# Designing a nanobody against an ArsR-type domain

The target is an HTH arsR-type domain-containing protein from the Bacteroidota/Chlorobiota group.

Target sequence: MNSDKILFKLHAEVCNSMGHPIRLETVHLLKEAELSFSEIAELIGVGKSTLARHLSLMVSNGIIIQRKEGVNVYYKIASPKITTACALMREVLIERLKSNIDIIPNVD

Starting nanobody, numbered sequentially along the chain: EVQLVESGGGLVQPGGSLRLSCAASGSLSSNGRMAWYRQAPGKGRELVAGISSLGTTEYADSVKGRFTISRDNAKNTLYLQMNSLRPEDTAVYYCAFIEYDLERRELIDYWGQGTLVTVSS

Here is the predicted structure of the unmutated complex.
């Protein structure tokens, strides 16, 4: 059995679970605090049904941890390594954009 | 500890344009969402447009295609470009900043004083 092959498949699933603006914004929000479902929805400004689908995917892929307390549901980042990885990818993007400022049309 | 000052309101003819600005000052968190609300006489306050800390926008159906929200994080300023204005857009427009307060462990909202927009011939 090739453990590296299995690990690459699982790794790709984790990366895919973060590959959406709403899910990336959720990681950003959970960086410093555990937040309820309604708090996340309010801070992003998205509908509850849309957010529920995104959070469910992130929970199933181990990106965030769901905790129920009475009628409220709370979420926290599963590991600070996740927020670090997202921050590094954001830095790579920003470095690219700074190097190619003339490529971004209608910046004026 | 967050202060919001709106400007840019006024009287405009139907079909005209206005640009509202909101200058934010104080200790703004990096996770805060900014938004424009409006309140017409005799009606409740309603969301017009919102923009999250990372740029996700939301618009009321009544203003989609006519209004554009943007924010300048370097200047801590929120904008609302209002085109093709209609009499039903007449309202006091409020700037809001909504953030999660880590110390209180809850959402805190801050509001400006409002700026009047009147659309009339």
């Amino acid at each position: 059995m090739n453990s590296d092959k299995i690990l690459f498949k699982l790794h790709a699933e984790v990366c895919n679970s973060m590959g959406h603006p709403i899910r990336l914004e959720t990681v950003h929000l959970l960086k410093e605090a555990e937040l309820s479902f309604s708090e996340i929805a309010e801070l992003i400004g998205v509908g509850k049904s849309t957010l529920a689908r995104h959070l469910s995917l992130m929970v199933s892929n181990g990106i965030i941890i769901q905790r129920k307390e009475g009628v409220n549901v709370y979420y926290k980042i599963a590991s600070p390594k996740i927020t670090t990885a997202c921050a590094l990818m954001r830095e790579v993007l920003i470095e690219r954009l700074k190097s190619n400022i003339d490529i971004i049309p209608n910046v004026d | 500890e967050v202060q919001l000052v709106e400007s840019g309101g006024g009287l405009v003819q139907p079909g005209g344009s206005l640009r509202l600005s909101c200058a934010a000052s104080g200790s703004l968190s990096s996770n805060g969402r900014m938004a424009w609300y409006r309140q017409a006489p005799g009606k409740g306050r309603e969301l017009v447009a919102g923009i999250s800390s990372l740029g996700t926008t939301e618009y009321a159906d009544s203003v989609k295609g006519r209004f554009t929200i943007s924010r300048d994080n370097a200047k801590n300023t929120l904008y609302l470009q209002m085109n093709s204005l209609r009499p039903e857009d007449t309202a006091v427009y409020y700037c809001a900043f909504i953030e999660y307060d880590l110390e209180r462990r809850e959402l805190i909202d801050y509001w400006g004083q409002g700026t009047l927009v009147t659309v009339s011939s």

All structures and binding effects here are computed, not measured.

## CDR1 and its neighbouring loops

Problem 1. Binder Asn31 rests against target Leu29, and binder Arg105 grazes target Glu39. What does N31T/R105G do?

Solution. It is expected to hurt badly, and no reliable pose emerges. Glycine may loosen CDR3, but this round cannot separate the edits. The starting design remains the incumbent.

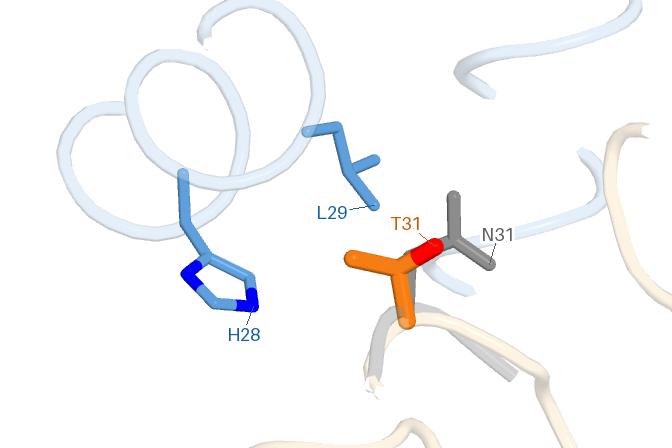
N31T near target His28 and Leu29, with the old side chain gray, the new one orange and target residues blue. Only one of the repeated predictions is pictured each time, with dashes for its possible hydrogen bonds; only those that persist from model to model count as bonds in the text.

Problem 2. Binder Ser52 hydrogen-bonds to target Glu25 and touches Ile44, while binder Leu54 lies against target Glu25 and His28. How does S52K/L54Y fare?

Solution. It comes out far behind in the prediction, with no dependable placement. Lysine could complement Glu25, but the larger side chains may not fit.

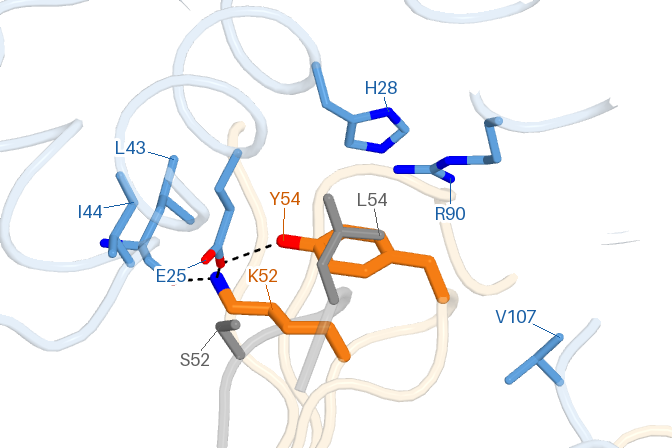
S52K/L54Y near target Glu25, His28 and Ile44.

Problem 3. Binder Ser30 brushes target His28, binder Asn31 meets target Leu29, and binder Glu58 sits against target Gly45. What follows from S30D/N31T/E58N?

Solution. The modelled interaction gets stronger, making this the incumbent. Asp30 gains a backbone hydrogen bond to target His28 and a salt bridge to target Lys31. Thr31 contacts both His28 and Leu29, while Asn58 only skims Gly45. The charge pair plausibly contributes, though no edit is isolated. Since Thr31 is tolerated here, R105G becomes the likelier culprit in round 1.

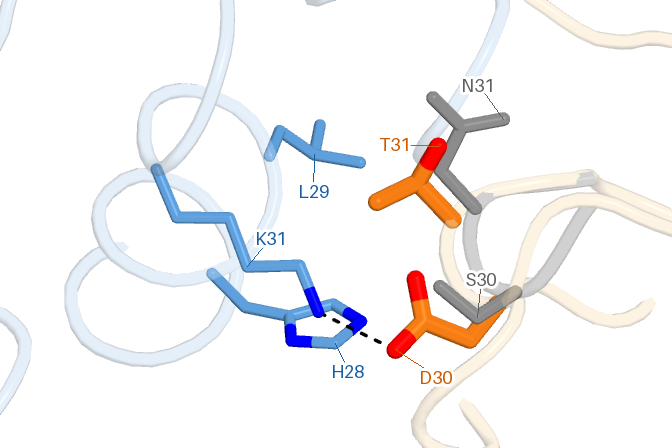
S30D/N31T beside target His28, Leu29 and Lys31.

## Around target Glu42, Leu43 and Ile44

Problem 4. Binder Arg33 forms a salt bridge with target Glu42 and contacts Leu43 and Gly45. Binder Ile98 grazes target Glu42 and Leu43. What about R33Y/I98F?

Solution. The prediction puts it far behind and finds no trustworthy pose. Tyrosine cannot replace the positive charge, and two aromatic rings may crowd this patch.

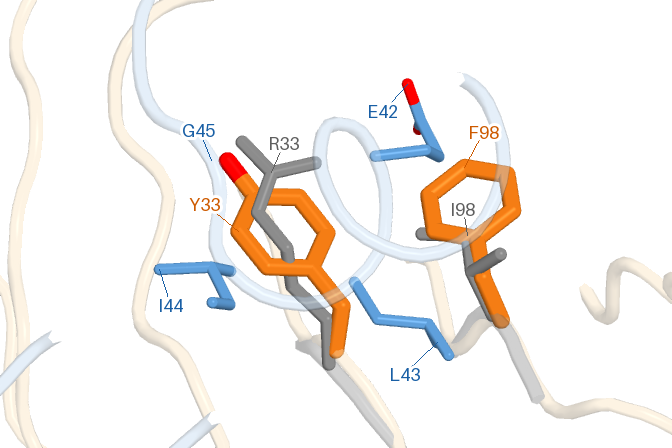
R33Y/I98F overlaid on the earlier pose, near target Glu42 and Leu43.

Problem 5. Binder Thr31 touches target His28 and Leu29, and binder Leu107 lies across target Glu39, Glu42 and Leu43. What is the effect of T31I/L107N?

Solution. This pair is expected to hurt greatly, leaving the placement uncertain. Asparagine probably covers the nonpolar surface less well than leucine, and isoleucine may be too bulky at 31.

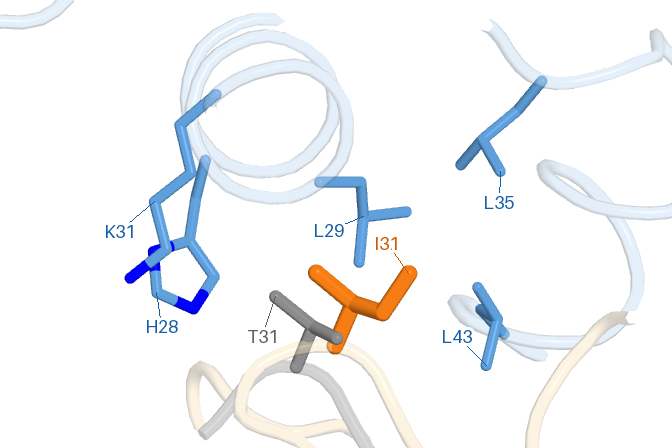
T31I overlaid on the earlier pose, near target His28 and Leu29.

Problem 6. Binder Thr56 hydrogen-bonds to target Glu25 and touches Ile44. Binder Glu106 brushes target Glu39. Where does T56N/E106R land?

Solution. It comes out ahead in the prediction and becomes the incumbent. Asn56 still touches Ile44 and now hydrogen-bonds to its backbone, while binder Ser53 gains backbone and side-chain hydrogen bonds to Glu25. Arg106 only skims Glu39, but the charge reversal may suit that acidic neighbourhood. Either edit could be responsible.

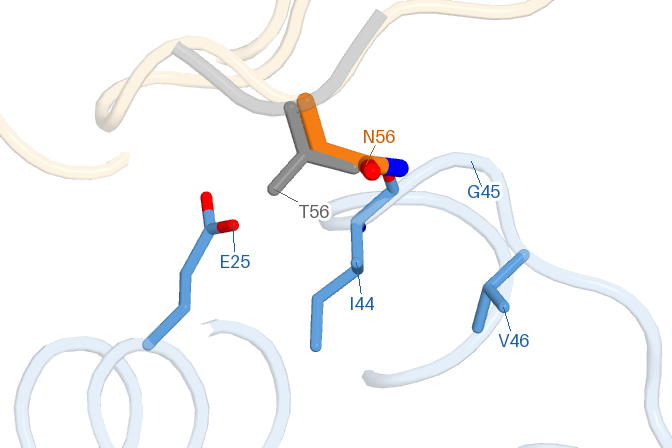
T56N near target Glu25 and Ile44.

## Around target Glu25 and His28

Problem 7. Binder Asp30 bonds to target His28 and Lys31. Binder Leu54 covers target Glu25 and His28, with a backbone hydrogen bond to Glu25. How does D30T/L54S compare?

Solution. The modelled interaction gets much weaker. Thr30 loses both bonds, and Ser54 hydrogen-bonds to Glu25 but leaves His28. Binder Ser53 also loses its Glu25 bonds, and binder Asn56 its packing against Ile44. Losing both charge and nonpolar cover probably unsettles the site.

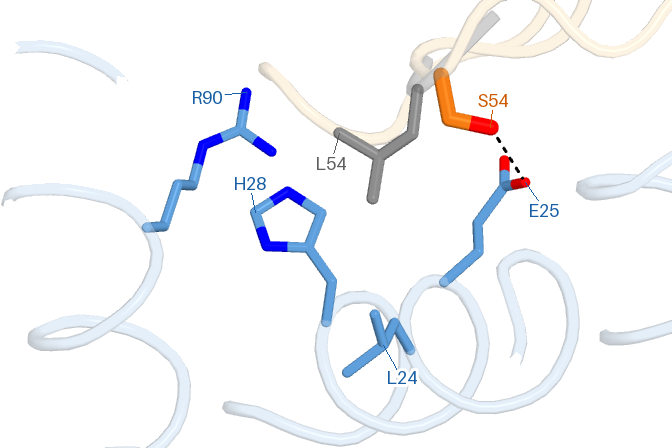
L54S near target Glu25 and His28.

Problem 8. Binder Leu54 covers target Glu25 and His28, and binder Tyr100 spans target Ala33, Leu35 and Glu39. What does L54F/Y100M bring?

Solution. It falls far behind in the prediction. Phe54 reaches target Leu24 as well but loses the backbone bond to Glu25. Met100 gives up Ala33, and binder Asn56 stops packing against Ile44. The bulkier residue at 54 may displace CDR2, while methionine lacks tyrosine's broad face.

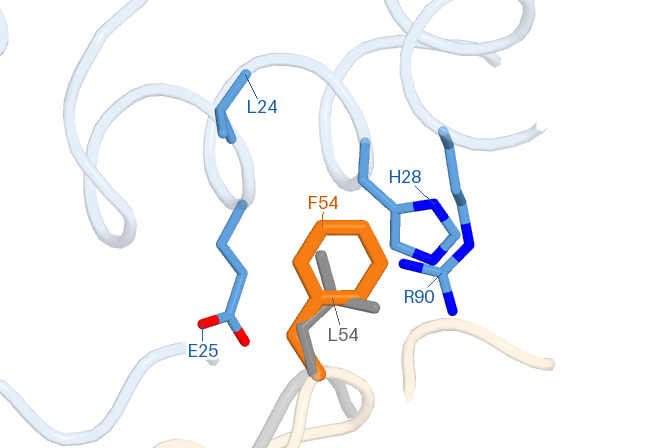
L54F beside target Leu24, Glu25 and His28.

Problem 9. Binder Ser52 and Ser53 both hydrogen-bond to target Glu25, and Ser52 also touches Ile44. What happens with S52F/S53H?

Solution. The modelled interaction weakens sharply. Phe52 contacts Ile44 and Gly45 without bonding to Glu25, and His53 keeps a hydrogen bond there but loses the backbone one. Binder Asp30 rearranges against target His28 and loses Lys31, while binder Arg33 shifts its packing from target Leu43 to Glu42. The rings seem to push the binder out of position.

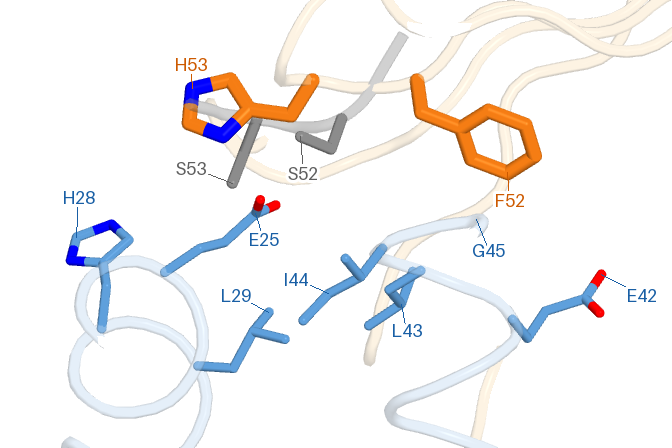
S52F/S53H near target Glu25, Ile44 and Gly45.

## Across the face from target Pro21 to Gly45

Problem 10. Binder Arg33 holds target Glu42 by a salt bridge and a hydrogen bond to its backbone, and touches Leu43. Binder Leu102 grazes target Glu32 and Ala33. How does R33H/L102M do?

Solution. It is expected to hurt severely, and the pose becomes unreliable. Histidine, shorter and mostly neutral, seems a likelier cause than the peripheral methionine.

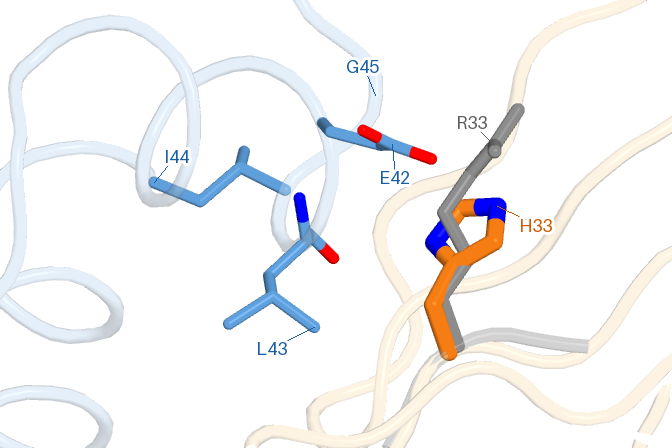
R33H near target Glu42 and Leu43.

Problem 11. Binder Ser53 hydrogen-bonds to target Glu25 through backbone and side chain. Binder Asn56 touches target Ile44 and bonds to its backbone. What does S53A/N56I do?

Solution. The edits together are expected to help, and the variant becomes the incumbent. Ala53 keeps the backbone bond, and Ile56 nestles against target Pro21, Ile22 and Ile44, although binder Asn58 loses its packing on Gly45. Covering this hydrophobic patch probably outweighs the lost hydrogen bonds.

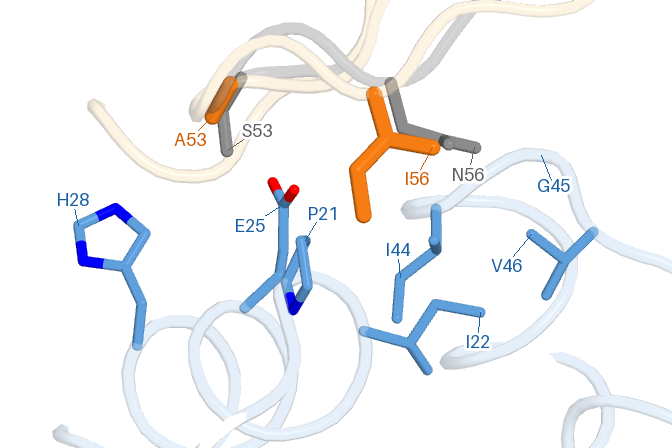
S53A/N56I near target Pro21, Ile22, Glu25 and Ile44.

Problem 12. Binder Thr31 contacts target His28 and Leu29, and binder Ile56 contacts target Pro21, Ile22 and Ile44. What comes of T31D/I56L?

Solution. The prediction places it far behind. Asp31 loses His28, and Leu56 loses Ile44. A charge beside Leu29 may be costly, and leucine's different branching appears to fit the patch less well.

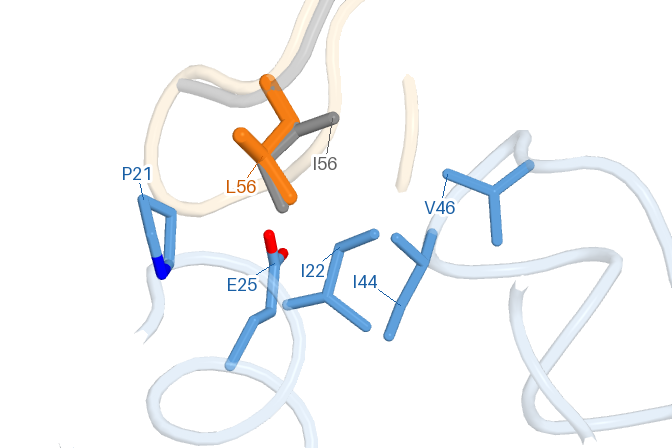
I56L near target Pro21, Ile22 and Ile44.

Problem 13. Binder Arg33 pairs with target Glu42 and touches Leu43 and Gly45, while binder Ala53 bonds to target Glu25 through its backbone. How does R33N/A53L fare?

Solution. It is expected to hurt heavily, with no convincing pose. Asparagine lacks arginine's reach and charge, and leucine may crowd Glu25.

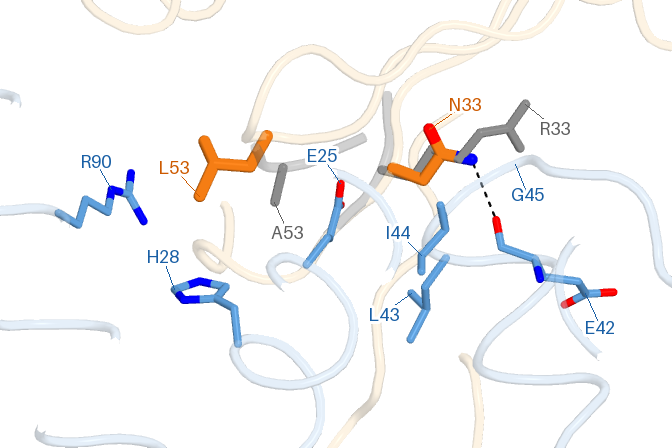
R33N/A53L near target Glu25, Glu42 and Leu43.

Problem 14. Binder Arg33 and Leu107 both contact target Glu42 and Leu43, the arginine reaching Gly45 and the leucine Glu39. What about R33I/L107E?

Solution. This variant trails far behind in the prediction and cannot be placed reliably. Removing a positive charge and adding a negative one beside two target glutamates probably causes repulsion.

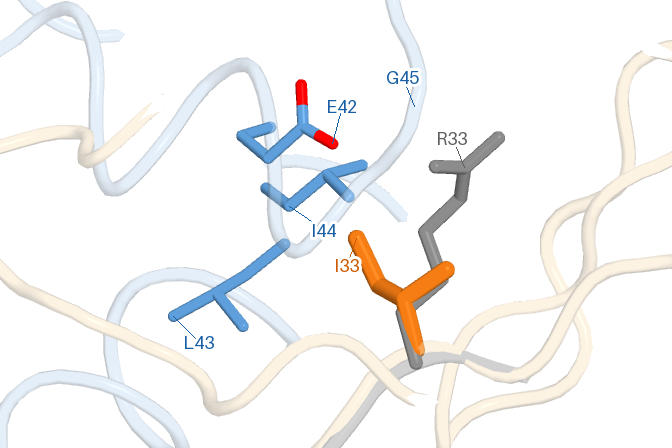
R33I overlaid on the earlier pose, near target Glu42 and Leu43.

Problem 15. Binder Asp30 bonds to target His28 and Lys31, and binder Ile98 brushes target Glu42 and Leu43. What follows from D30G/I98D?

Solution. The pair is expected to hurt a great deal, and no credible pose results. Glycine cannot pair with Lys31, and Asp98 may repel Glu42.

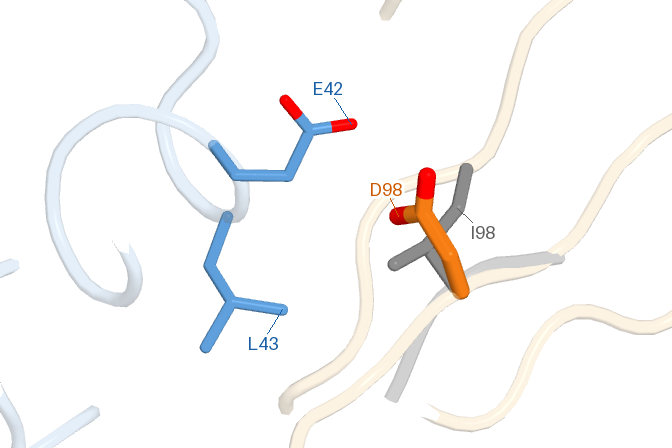
I98D overlaid on the earlier pose, near target Glu42 and Leu43.

Problem 16. Binder Ser52 bonds to target Glu25 and touches Ile44, and binder Tyr100 spans target Ala33, Leu35 and Glu39. How does S52T/Y100W compare?

Solution. The modelled interaction gets much weaker. Both new residues keep the old contacts, and Thr52 adds packing against Glu25, so local contacts do not explain the drop. However, binder Arg33 loses its salt bridge and binder Ile56 leaves Ile44, suggesting that added bulk shifts the binder.

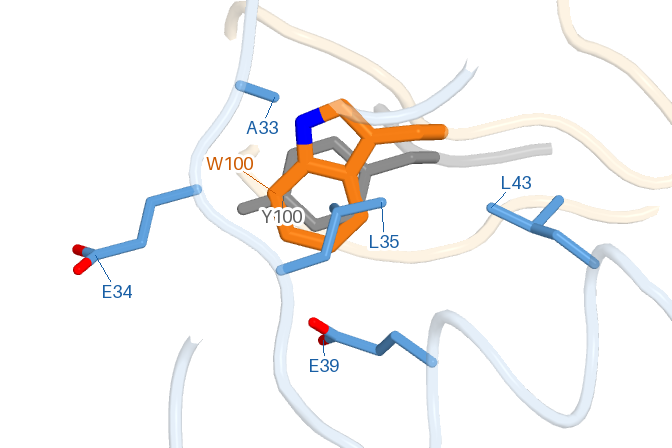
Y100W near target Ala33, Leu35 and Glu39.

Problem 17. Binder Leu54 covers target Glu25 and His28, and binder Ile56 meets target Pro21, Ile22 and Ile44. Where does L54Q/I56V land?

Solution. It comes out behind in the prediction. Gln54 keeps its packing and backbone bond with Glu25 but loses His28, and Val56 reaches only Ile44. Reduced hydrophobic coverage is the likely reason.

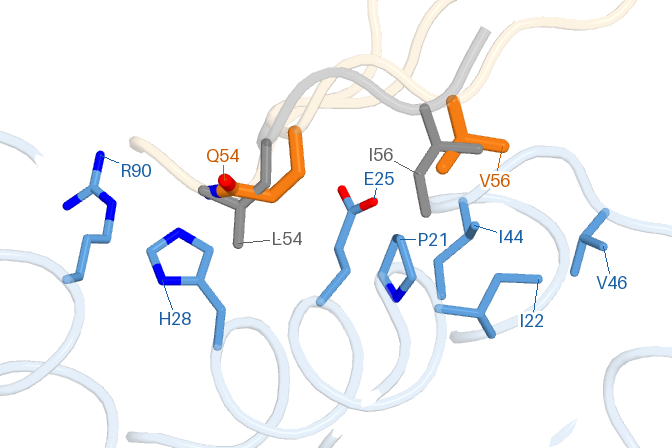
L54Q/I56V near target Pro21, Ile22, His28 and Ile44.

## What the predictions favor

The best design is the incumbent from round 11, carrying S30D/N31T/S53A/T56I/E58N/E106R. It comes out far ahead of the start in the prediction, with a confidently modelled interface.

Final sequence: EVQLVESGGGLVQPGGSLRLSCAASGSLSDTGRMAWYRQAPGKGRELVAGISALGITNYADSVKGRFTISRDNAKNTLYLQMNSLRPEDTAVYYCAFIEYDLERRRLIDYWGQGTLVTVSS

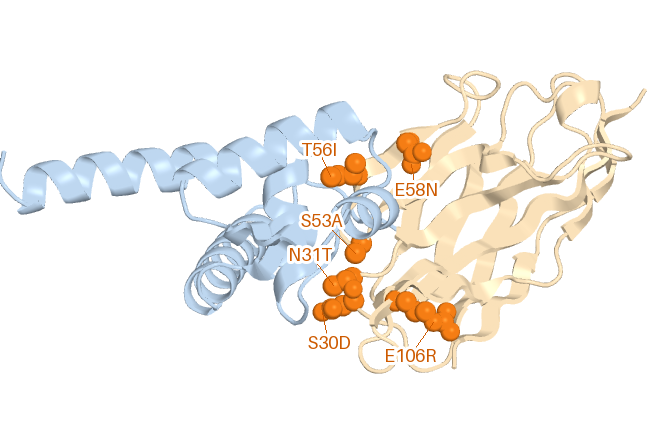
The final complex, with the target pale blue, the binder pale orange and side chains that differ from the start as orange spheres.

Because edits always came in groups, preferences at single positions are inferences. In CDR1, the predictions favor aspartate at 30 for target Lys31, threonine at 31 against target His28 and Leu29, and arginine at 33 for target Glu42. Every variant replacing that arginine loses its reliable pose.

In CDR2, they favor small residues at 52 and 53, with Ser52 and the loop backbone hydrogen-bonding to target Glu25. Leucine at 54 covers target His28, and isoleucine at 56 spans target Pro21, Ile22 and Ile44. In CDR3, Tyr100 suits target Ala33, Leu35 and Glu39, while Leu107 supplies nonpolar contact with target Glu39, Glu42 and Leu43.

The predictions argue against extra bulk near target Glu25, polar replacements for binder Leu54 or Leu107, and acidic residues facing target Glu39 and Glu42. One possible repulsion remains untested, between binder framework Asp72 and target Asp108.